# Nanobody variants against a glutaredoxin domain-containing protein

A tyrosine in the first β-strand of the target, a glutaredoxin domain-containing protein, offered both an aromatic ring and a backbone edge to the starting nanobody (VHH). All structures and outcomes described here were predicted by computation, and none was measured in an experiment.

Target sequence: MAEYHLEIYTRPTCSDCQDLKNFLEEHQIPHKQYDLAKQPEKEKELKKITGNRIVPGIVFSRSSMLGLRKKVKSMTGFEQNKKEFKKLLEVS

Starting nanobody: QVQLVESGGGLVQAGGSLRLSCAASGFISRILQNAWYRQAPGKEREWVAAISSRDGSTRYADSVKGRFTISRDNAKNTVYLQMNSLKPEDTAVYYCNVALPLSPYTWTFYWGQGTQVTVSA

Structure prediction before any mutation:
């Protein structure tokens, strides 16, 4: 059975990040948030994943029964990717 | 664990109607979403419709909009798919699906066994 993970990288002053958080709360989507103001070390990880430091960073992954997590998709920005993001969540 | 049982499939002439049911049983703490998928022979499984647990909002694939209606009876833990104006292209095995949280950060999907719908010309 596959286990799905959503991780978001945000900053407190980011309006697109707030829109993303509101969307996830509205649809009750489980997720892990990394606030880069509180966890600045996560900015290096974001850059490795998406190639930049722009927020929100959005990372979909799936883990197998063996516990290995594999990235399925990463995105920079919520509003510009909203259609694709909904499709990945199977929320149309 | 959660068990899903689909019913209501069968053979129907084009233009006809069928109502599919998906009854959920077992340990159900919180369902995030109920959905229907279908798989025709030789094709990949495709999403058909979904209904949100939070607000009851519904969503449909373009190919079924205006013809199919998803609904849920919370008292019975049952989801329905009313299929009207059926076409031969709707012939498929129909699967119901639930999305369930596994942790505060993760979720999984449970699937039913499927029910066959066959639409003759």
């Amino acid at each position: 059975m596959a286990e799905y993970h959503l991780e978001i990288y945000t900053r407190p002053t980011c309006s697109d990040c707030q829109d993303l958080k509101n969307f996830l709360e509205e649809h009750q989507i489980p997720h892990k948030q990394y606030d880069l103001a509180k966890q600045p070390e996560k900015e290096k990880e974001l850059k490795k994943i998406t190639g930049n430091r722009i927020v929100p960073g959005i990372v979909f992954s799936r883990s197998s029964m063996l516990g290995l997590r594999k990235k399925v998709k990463s995105m920079t920005g919520f509003e510009q990717n909203k259609k694709e993001f909904k499709k990945l969540l199977e929320v149309s | 664990q959660v068990q899903l049982v689909e019913s209501g499939g069968g053979l129907v002439q084009a233009g006809g109607s069928l109502r599919l049911s998906c009854a959920a049983s077992g340990f159900i703490s919180r369902i995030l979403q109920n959905a229907w998928y279908r798989q025709a022979p030789g094709k990949e499984r495709e999403w058909v419709a979904a209904i949100s647990s939070r607000d009851g909002s519904t969503r449909y694939a373009d190919s079924v909009k205006g013809r199919f209606t998803i609904s849920r009876d919370n008292a019975k833990n049952t989801v329905y798919l009313q299929m009207n104006s059926l076409k031969p292209e709707d012939t498929a095995v129909y699967y119901c699906n639930v999305a369930l949280p596994l942790s505060p950060y993760t979720w999984t999907f449970y699937w039913g066994q499927g029910t066959q719908v066959t639409v003759s010309a």

Residues were numbered sequentially along each chain, without an antibody numbering scheme. That tyrosine, target Tyr4, formed a backbone-to-backbone hydrogen bond with Trp107 in the binder's CDR3. Neighbouring CDR3 residues covered the target's N terminus, while CDR1 and CDR2 met target Glu26, Gln28 and Pro30. Every replacement was made in the binder, and each variant was compared with the parent sequence, meaning the best design up to that point.

## p.Thr108Arg

The CDR3 replacement p.Thr108Arg gave a poorer predicted binder and was discarded. Thr108 had rested against target Met1 and hydrogen-bonded to the backbone of Ala2. With arginine, no reliable pose was obtained. A short polar side chain may fit this close approach better than a long, charged one.

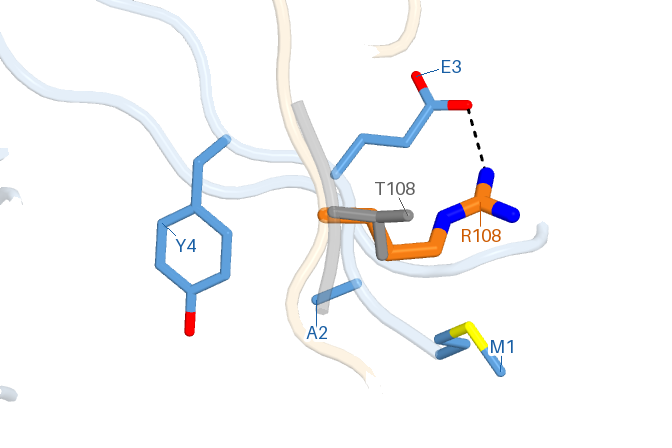
The p.Thr108Arg replacement beside target Met1, Ala2, Glu3 and Tyr4, with the old side chain in gray, the new one in orange and target residues in blue. Only one of the repeated predictions is pictured each time, with dashes for its possible hydrogen bonds; the discussion ignores those that don't recur across predictions.

## p.Phe109Gly

With p.Phe109Gly, also in CDR3, the design ranked lower, and the parent sequence stood. The phenylalanine had lain against target Tyr4, whereas the glycine variant could not be placed with confidence. Removing the side chain probably cost nonpolar contact and may also have loosened the loop.

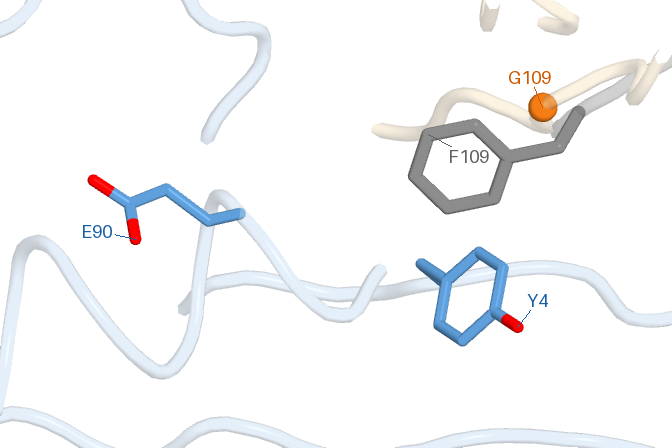
Binder p.Phe109Gly with target Tyr4 and Glu90.

## p.Leu32Tyr

The CDR1 replacement p.Leu32Tyr left the ranking essentially unchanged and was not adopted. Leucine had contacted target Gln28 and Pro30, and tyrosine contacted Ile29 and Pro30. Binder Pro101 also settled against target Pro30, and binder Pro104 formed a backbone hydrogen bond with target His31. This surface appeared to accept either an aliphatic or an aromatic partner.

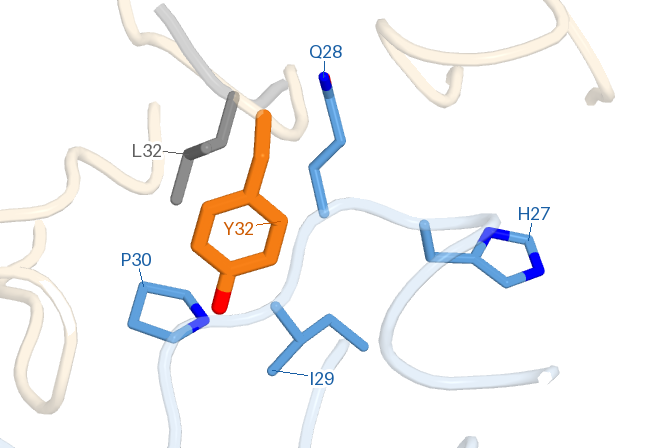
Binder p.Leu32Tyr beside target His27, Gln28, Ile29 and Pro30.

## p.Leu102Val and p.Tyr105Thr

The CDR3 pair p.Leu102Val and p.Tyr105Thr came out behind in the prediction and was dropped. Leu102 had leaned on target Glu3, and Tyr105 on target His31 and Lys32. The variant had no dependable pose. Both new residues were smaller and β-branched, which could have reduced their reach or altered the loop, but their effects could not be separated.

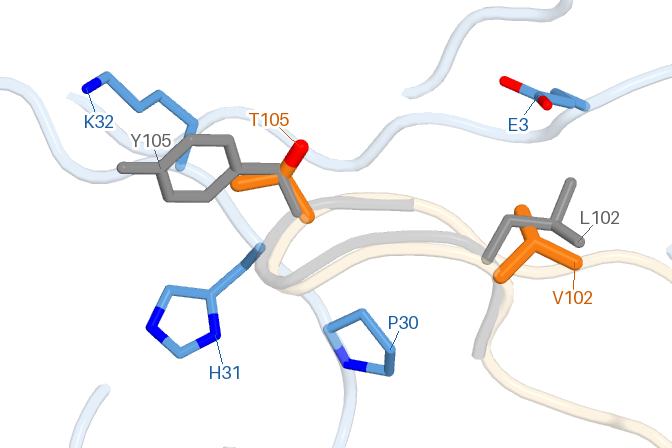
Binder p.Leu102Val and p.Tyr105Thr with target Glu3, Pro30, His31 and Lys32.

## p.Gln33Gly and p.Pro101Leu

Combining p.Gln33Gly in CDR1 with p.Pro101Leu in CDR3 improved the modelled interface, and this variant became the parent sequence. Gln33 had made no consistent target contact, and glycine only grazed target Gln28. Leu101 pressed against target Pro30, which the proline had merely brushed.

The pose shifted as well. Binder Asn34 gained a backbone hydrogen bond to target Gln28, and framework Tyr37 met target His27 through both packing and a hydrogen bond. Binder Leu32 and Arg54 left target Gln28, and binder Thr106 lost its hydrogen bond to target Glu3. Added nonpolar contact and freer loop backbones may have allowed the new seating, although neither replacement was tested alone.

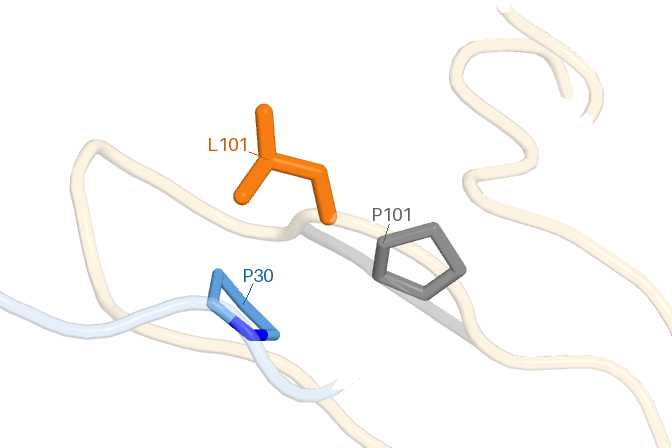
Binder p.Pro101Leu next to target Pro30.

## p.Thr106Trp

The CDR3 variant p.Thr106Trp was a better predicted binder and was carried forward. Threonine had only skimmed target Glu3, Tyr4 and His5, whereas tryptophan lay against all three and reached Lys70. A broad indole ring plausibly suited this strand surface, where it could cover the histidine and the aliphatic parts of charged side chains.

Binder Phe109 gained contact with target Ile29, and binder Trp111 with target Val91. These gains came despite binder Tyr37 leaving target Val91, Leu101 loosening from target Pro30, and Tyr105 losing a backbone hydrogen bond to target His5.

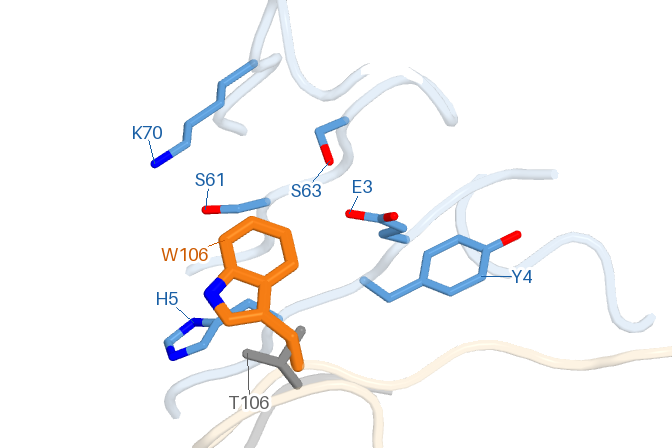
Binder p.Thr106Trp with target Glu3, Tyr4, His5, Ser61, Ser63 and Lys70.

## p.Leu102Arg and p.Phe109Ser

Together, p.Leu102Arg and p.Phe109Ser in CDR3 ranked far lower, and neither was kept. Leu102 had contacted target Glu3, and Phe109 had covered target Ile29 and Val91. The variant's pose was too uncertain to assign contacts, so there was no evidence that arginine paired with the glutamate. Loss of bulk at binder position 109 was a plausible cause, given the glycine result, but Arg102 may have contributed.

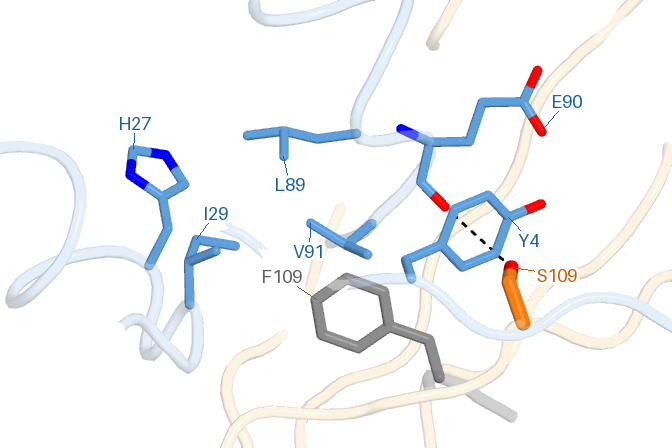
Binder p.Phe109Ser among target Tyr4, His27, Ile29, Leu89, Glu90 and Val91.

## p.Tyr105Phe and p.Tyr110Thr

The modelled interface deteriorated with the CDR3 replacements p.Tyr105Phe and p.Tyr110Thr, so the parent sequence was retained. Phe105 kept the tyrosine's contact with target Lys32 and added packing and a backbone hydrogen bond at target His5. Thr110, however, lost the aromatic ring's contact with target Met1.

Binder Ala99 reached target Pro30, but Asn34 lost its bond to target Gln28, and binder Phe109 and Trp111 both left target Val91. The losses may have outweighed the gains, though neither replacement was isolated.

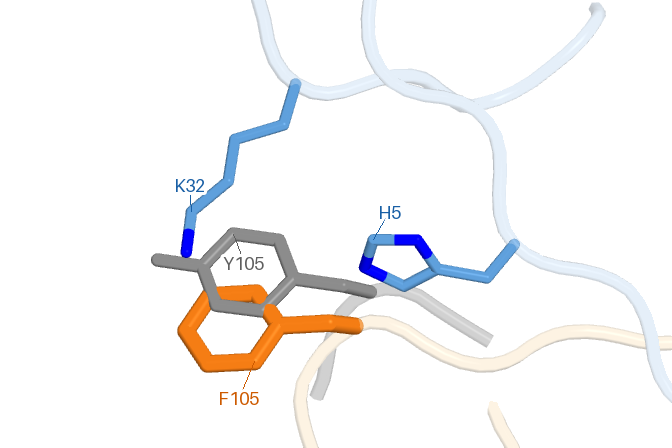
Binder p.Tyr105Phe beside target His5 and Lys32.

## p.Phe109Arg

The CDR3 replacement p.Phe109Arg came out ahead in the prediction and entered the parent sequence. Phenylalanine had contacted target Ile29 and Val91. Arginine lay along target Tyr4 and Ile29, hydrogen-bonded to the backbone of Leu89, and paired its own backbone with that of Met1. Its long aliphatic stem probably preserved the nonpolar contact that glycine and serine could not supply, while its tip added a hydrogen-bond donor.

Elsewhere, binder Ala99 met target Pro30, Trp106 reached target Arg62, and Tyr105 regained its backbone bond to target His5. The losses included the bond from binder Asn34 to target Gln28 and a salt bridge from binder Arg59 to target Glu25.

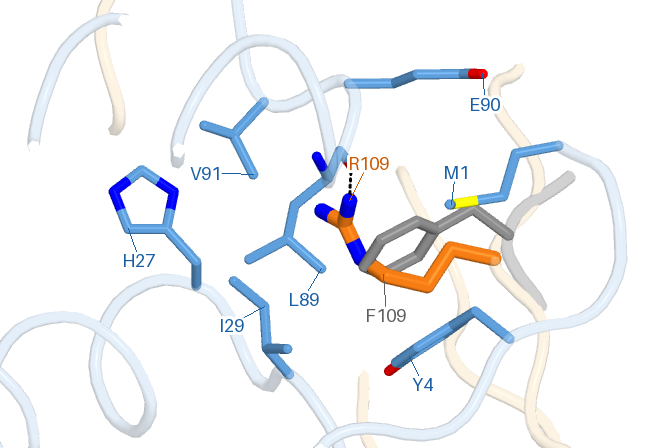
Binder p.Phe109Arg with target Met1, Tyr4, His27, Ile29, Leu89, Glu90 and Val91.

## p.Gly33Tyr and p.Ile51Phe

Introducing p.Gly33Tyr in CDR1 and p.Ile51Phe in CDR2 produced a much poorer predicted binder, which was set aside. Both original residues had lightly touched target Gln28. Tyr33 now packed against it, while Phe51 made no lasting target contact.

Binder Ser52 gained a hydrogen bond to target Gln28, but framework Tyr37 traded its packing and hydrogen bond at target His27 for contact with Val91. Framework Trp47 also lost its bond to the backbone of target Glu26. The added bulk of one or both rings may have displaced the framework from the target helix.

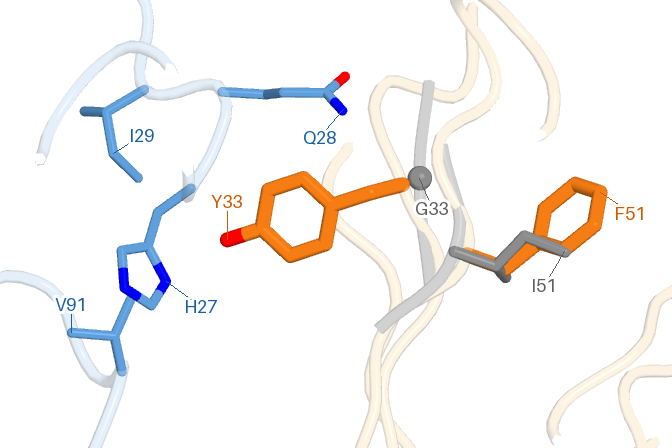
Binder p.Gly33Tyr and p.Ile51Phe near target His27, Gln28, Ile29 and Val91, with the old binder overlaid on the new pose.

## p.Trp107Ala

After p.Trp107Ala in CDR3, the modelled interface deteriorated sharply, and tryptophan was retained. The indole-bearing residue had spanned target Tyr4, His5, Leu6, Pro30 and His31. Alanine kept the backbone pairing with Tyr4 but packed against only Tyr4 and Pro30. Binder Thr108 and Arg109 exchanged their bonds to target Met1 for other backbone partners, and binder Trp111 lost its bond to target Glu90. Backbone pairing therefore seemed insufficient without a large side chain filling the adjacent space.

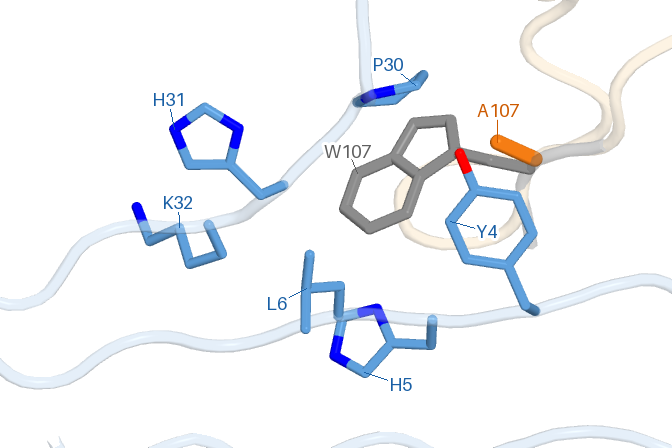
Binder p.Trp107Ala with target Tyr4, His5, Leu6, Pro30, His31 and Lys32.

## p.Ser52Ala and p.Ser57Arg

The CDR2 pair p.Ser52Ala and p.Ser57Arg fell far behind in the prediction and was not kept. Both serines had lain at the fringe of target Glu25, with Ser52 also near Gln28. Ala52 retained only the faint Gln28 contact, while Arg57 formed a salt bridge with target Glu25, as did binder Arg59.

In CDR3, Leu101 replaced Ala99 against target Pro30, Tyr105 lost its backbone bond to target His5, and Trp106 left target Ser61. Exposed salt bridges may have offered little compensation, but the contacts did not explain the size of the decline.

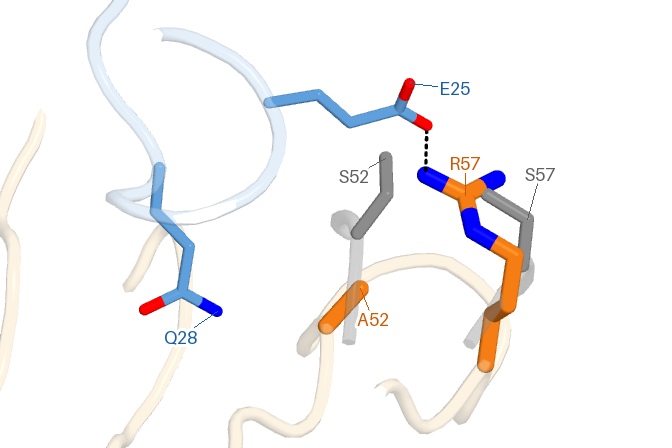
Binder p.Ser52Ala and p.Ser57Arg near target Glu25 and Gln28.

## p.Trp107Phe

The aromatic CDR3 replacement p.Trp107Phe ranked lower and was discarded. Phenylalanine preserved the backbone pairing and the contacts with target Tyr4, Pro30 and His31, but no longer reached His5 or Leu6. Binder Tyr105 gained packing and a hydrogen bond at target Lys32. The decline was smaller than with alanine, consistent with a single ring only partly filling a space suited to tryptophan.

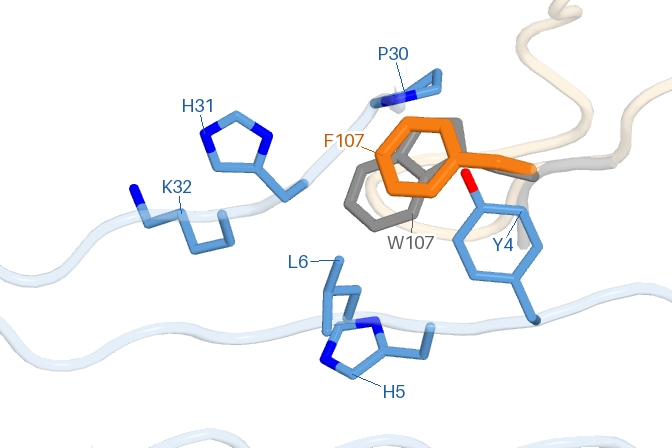
Binder p.Trp107Phe with target Tyr4, His5, Leu6, Pro30, His31 and Lys32.

## p.Ile51Leu

Exchanging isomers in CDR2 with p.Ile51Leu made no appreciable difference to the prediction, and isoleucine remained. Either residue made only marginal contact with target Gln28, although binder Ala50 gained contact with target Glu26 in the variant. A change that conserved size and hydrophobicity was apparently tolerated at this peripheral position.

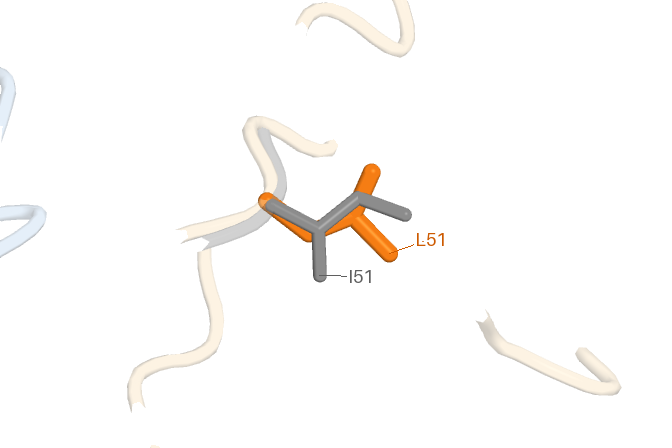
Binder p.Ile51Leu, with no target residue close enough to be drawn.

## p.Ser52Gly and p.Ser57Glu

A far poorer predicted binder resulted from p.Ser52Gly with p.Ser57Glu in CDR2, and the parent sequence stood. Gly52 stayed in slight contact with target Gln28, but both positions lost the serines' light contact with target Glu25. Binder Asn34, Tyr37 and Arg45 gained contacts, while Arg59 left target Glu26, Ala99 left target Pro30, and Tyr105 lost its backbone bond to target His5.

Repulsion from the acidic target helix was possible, but it could not explain why the pair containing Arg57 had also fared badly. Both variants removed the Ser52 hydroxyl and enlarged residue 57, so either change might have disturbed CDR2.

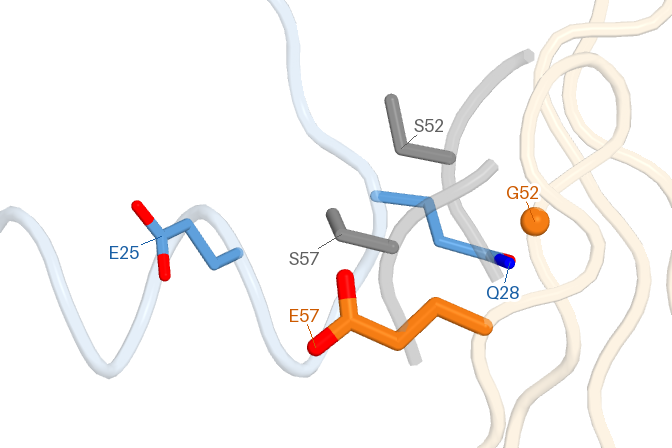
Binder p.Ser52Gly and p.Ser57Glu near target Glu25 and Gln28.

## p.Ala50Gln

With p.Ala50Gln in CDR2, the design came out behind in the prediction and was not advanced. Glutamine kept alanine's packing against target Gln28 and added hydrogen bonds to that residue and to the backbone of Glu25. Binder Arg59 also formed a salt bridge with target Glu25. However, binder Ala99 left target Pro30, and Tyr105 lost both packing and its backbone bond at target His5. The longer side chain may have gained its polar contacts at the expense of CDR3 seating.

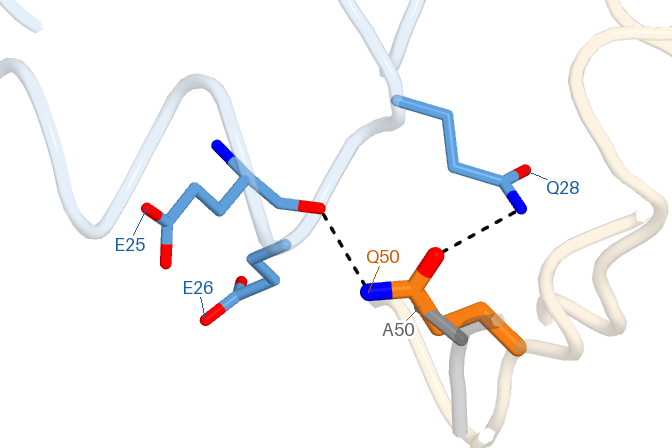
Binder p.Ala50Gln beside target Glu25, Glu26 and Gln28.

## p.Arg109Thr

The CDR3 variant p.Arg109Thr ranked much lower, and arginine was kept. Arg109 had packed against target Tyr4 and Ile29 and bonded to the backbones of Met1 and Leu89, whereas threonine only brushed Ala2, Tyr4 and Glu90. The pose shifted, with binder Tyr37 moving from target His27 to Glu90 and Trp47 losing its bond to target Glu26. Binder Ser52 and Arg54 gained contacts with target Gln28. Like glycine and serine, threonine was probably too short to bridge this site.

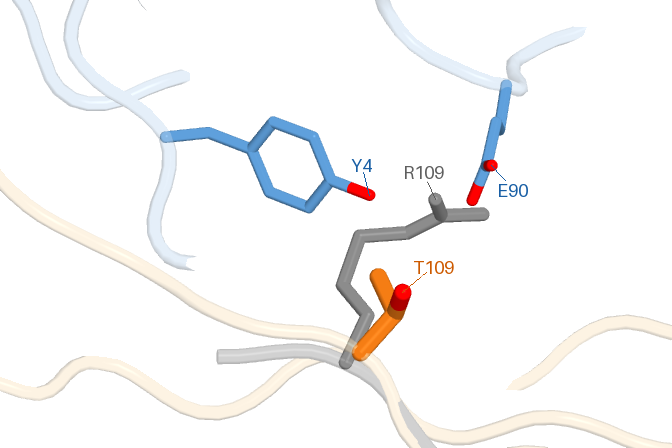
Binder p.Arg109Thr with target Tyr4 and Glu90, the old binder being overlaid on the new pose.

## The resulting design

The best design carried p.Gln33Gly, p.Pro101Leu, p.Thr106Trp and p.Phe109Arg. It ranked far higher than the starting nanobody, and its interface was predicted with confidence.

Final sequence: QVQLVESGGGLVQAGGSLRLSCAASGFISRILGNAWYRQAPGKEREWVAAISSRDGSTRYADSVKGRFTISRDNAKNTVYLQMNSLKPEDTAVYYCNVALLLSPYWWTRYWGQGTQVTVSA

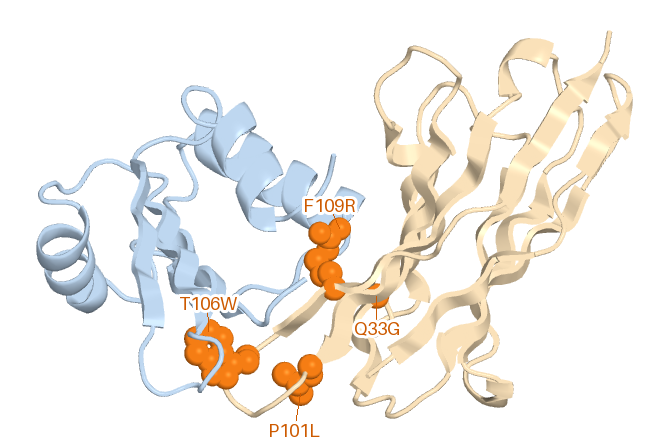
The whole final complex, with the target in pale blue, the binder in pale orange and side chains that differ from the start as orange spheres.

## What the predictions favored

The predictions favored a CDR3 paired with the backbone of the target's N-terminal segment and anchored by large side chains. Binder position 107 preferred tryptophan, spanning target Tyr4 to Leu6 and reaching Pro30 and His31. A second tryptophan at binder position 106 covered target Glu3 to His5, Ser61 to Ser63, and Lys70. Binder position 109 did best with arginine, whose length and polar tip connected target Tyr4 and Ile29 with the Leu89 backbone. The smaller threonine was preferred to arginine at binder position 108.

A second patch placed binder Tyr37 and Trp47 against target His27 and Glu26, with a small alanine at binder position 50 beside target Gln28. Binder Arg54 and Arg59 met the acidic helix, and Leu32 and Ala99 flanked target Pro30. Gly33 and Leu101 of the binder were supported only as a pair.

The changes to avoid were smaller side chains at binder position 107, short ones at 109, paired aromatic bulk at 33 and 51, and the tested joint replacements of Ser52 and Ser57. Extra hydrogen bonds or salt bridges from CDR2 did not improve predicted binding when they came with a loss of CDR3 contacts.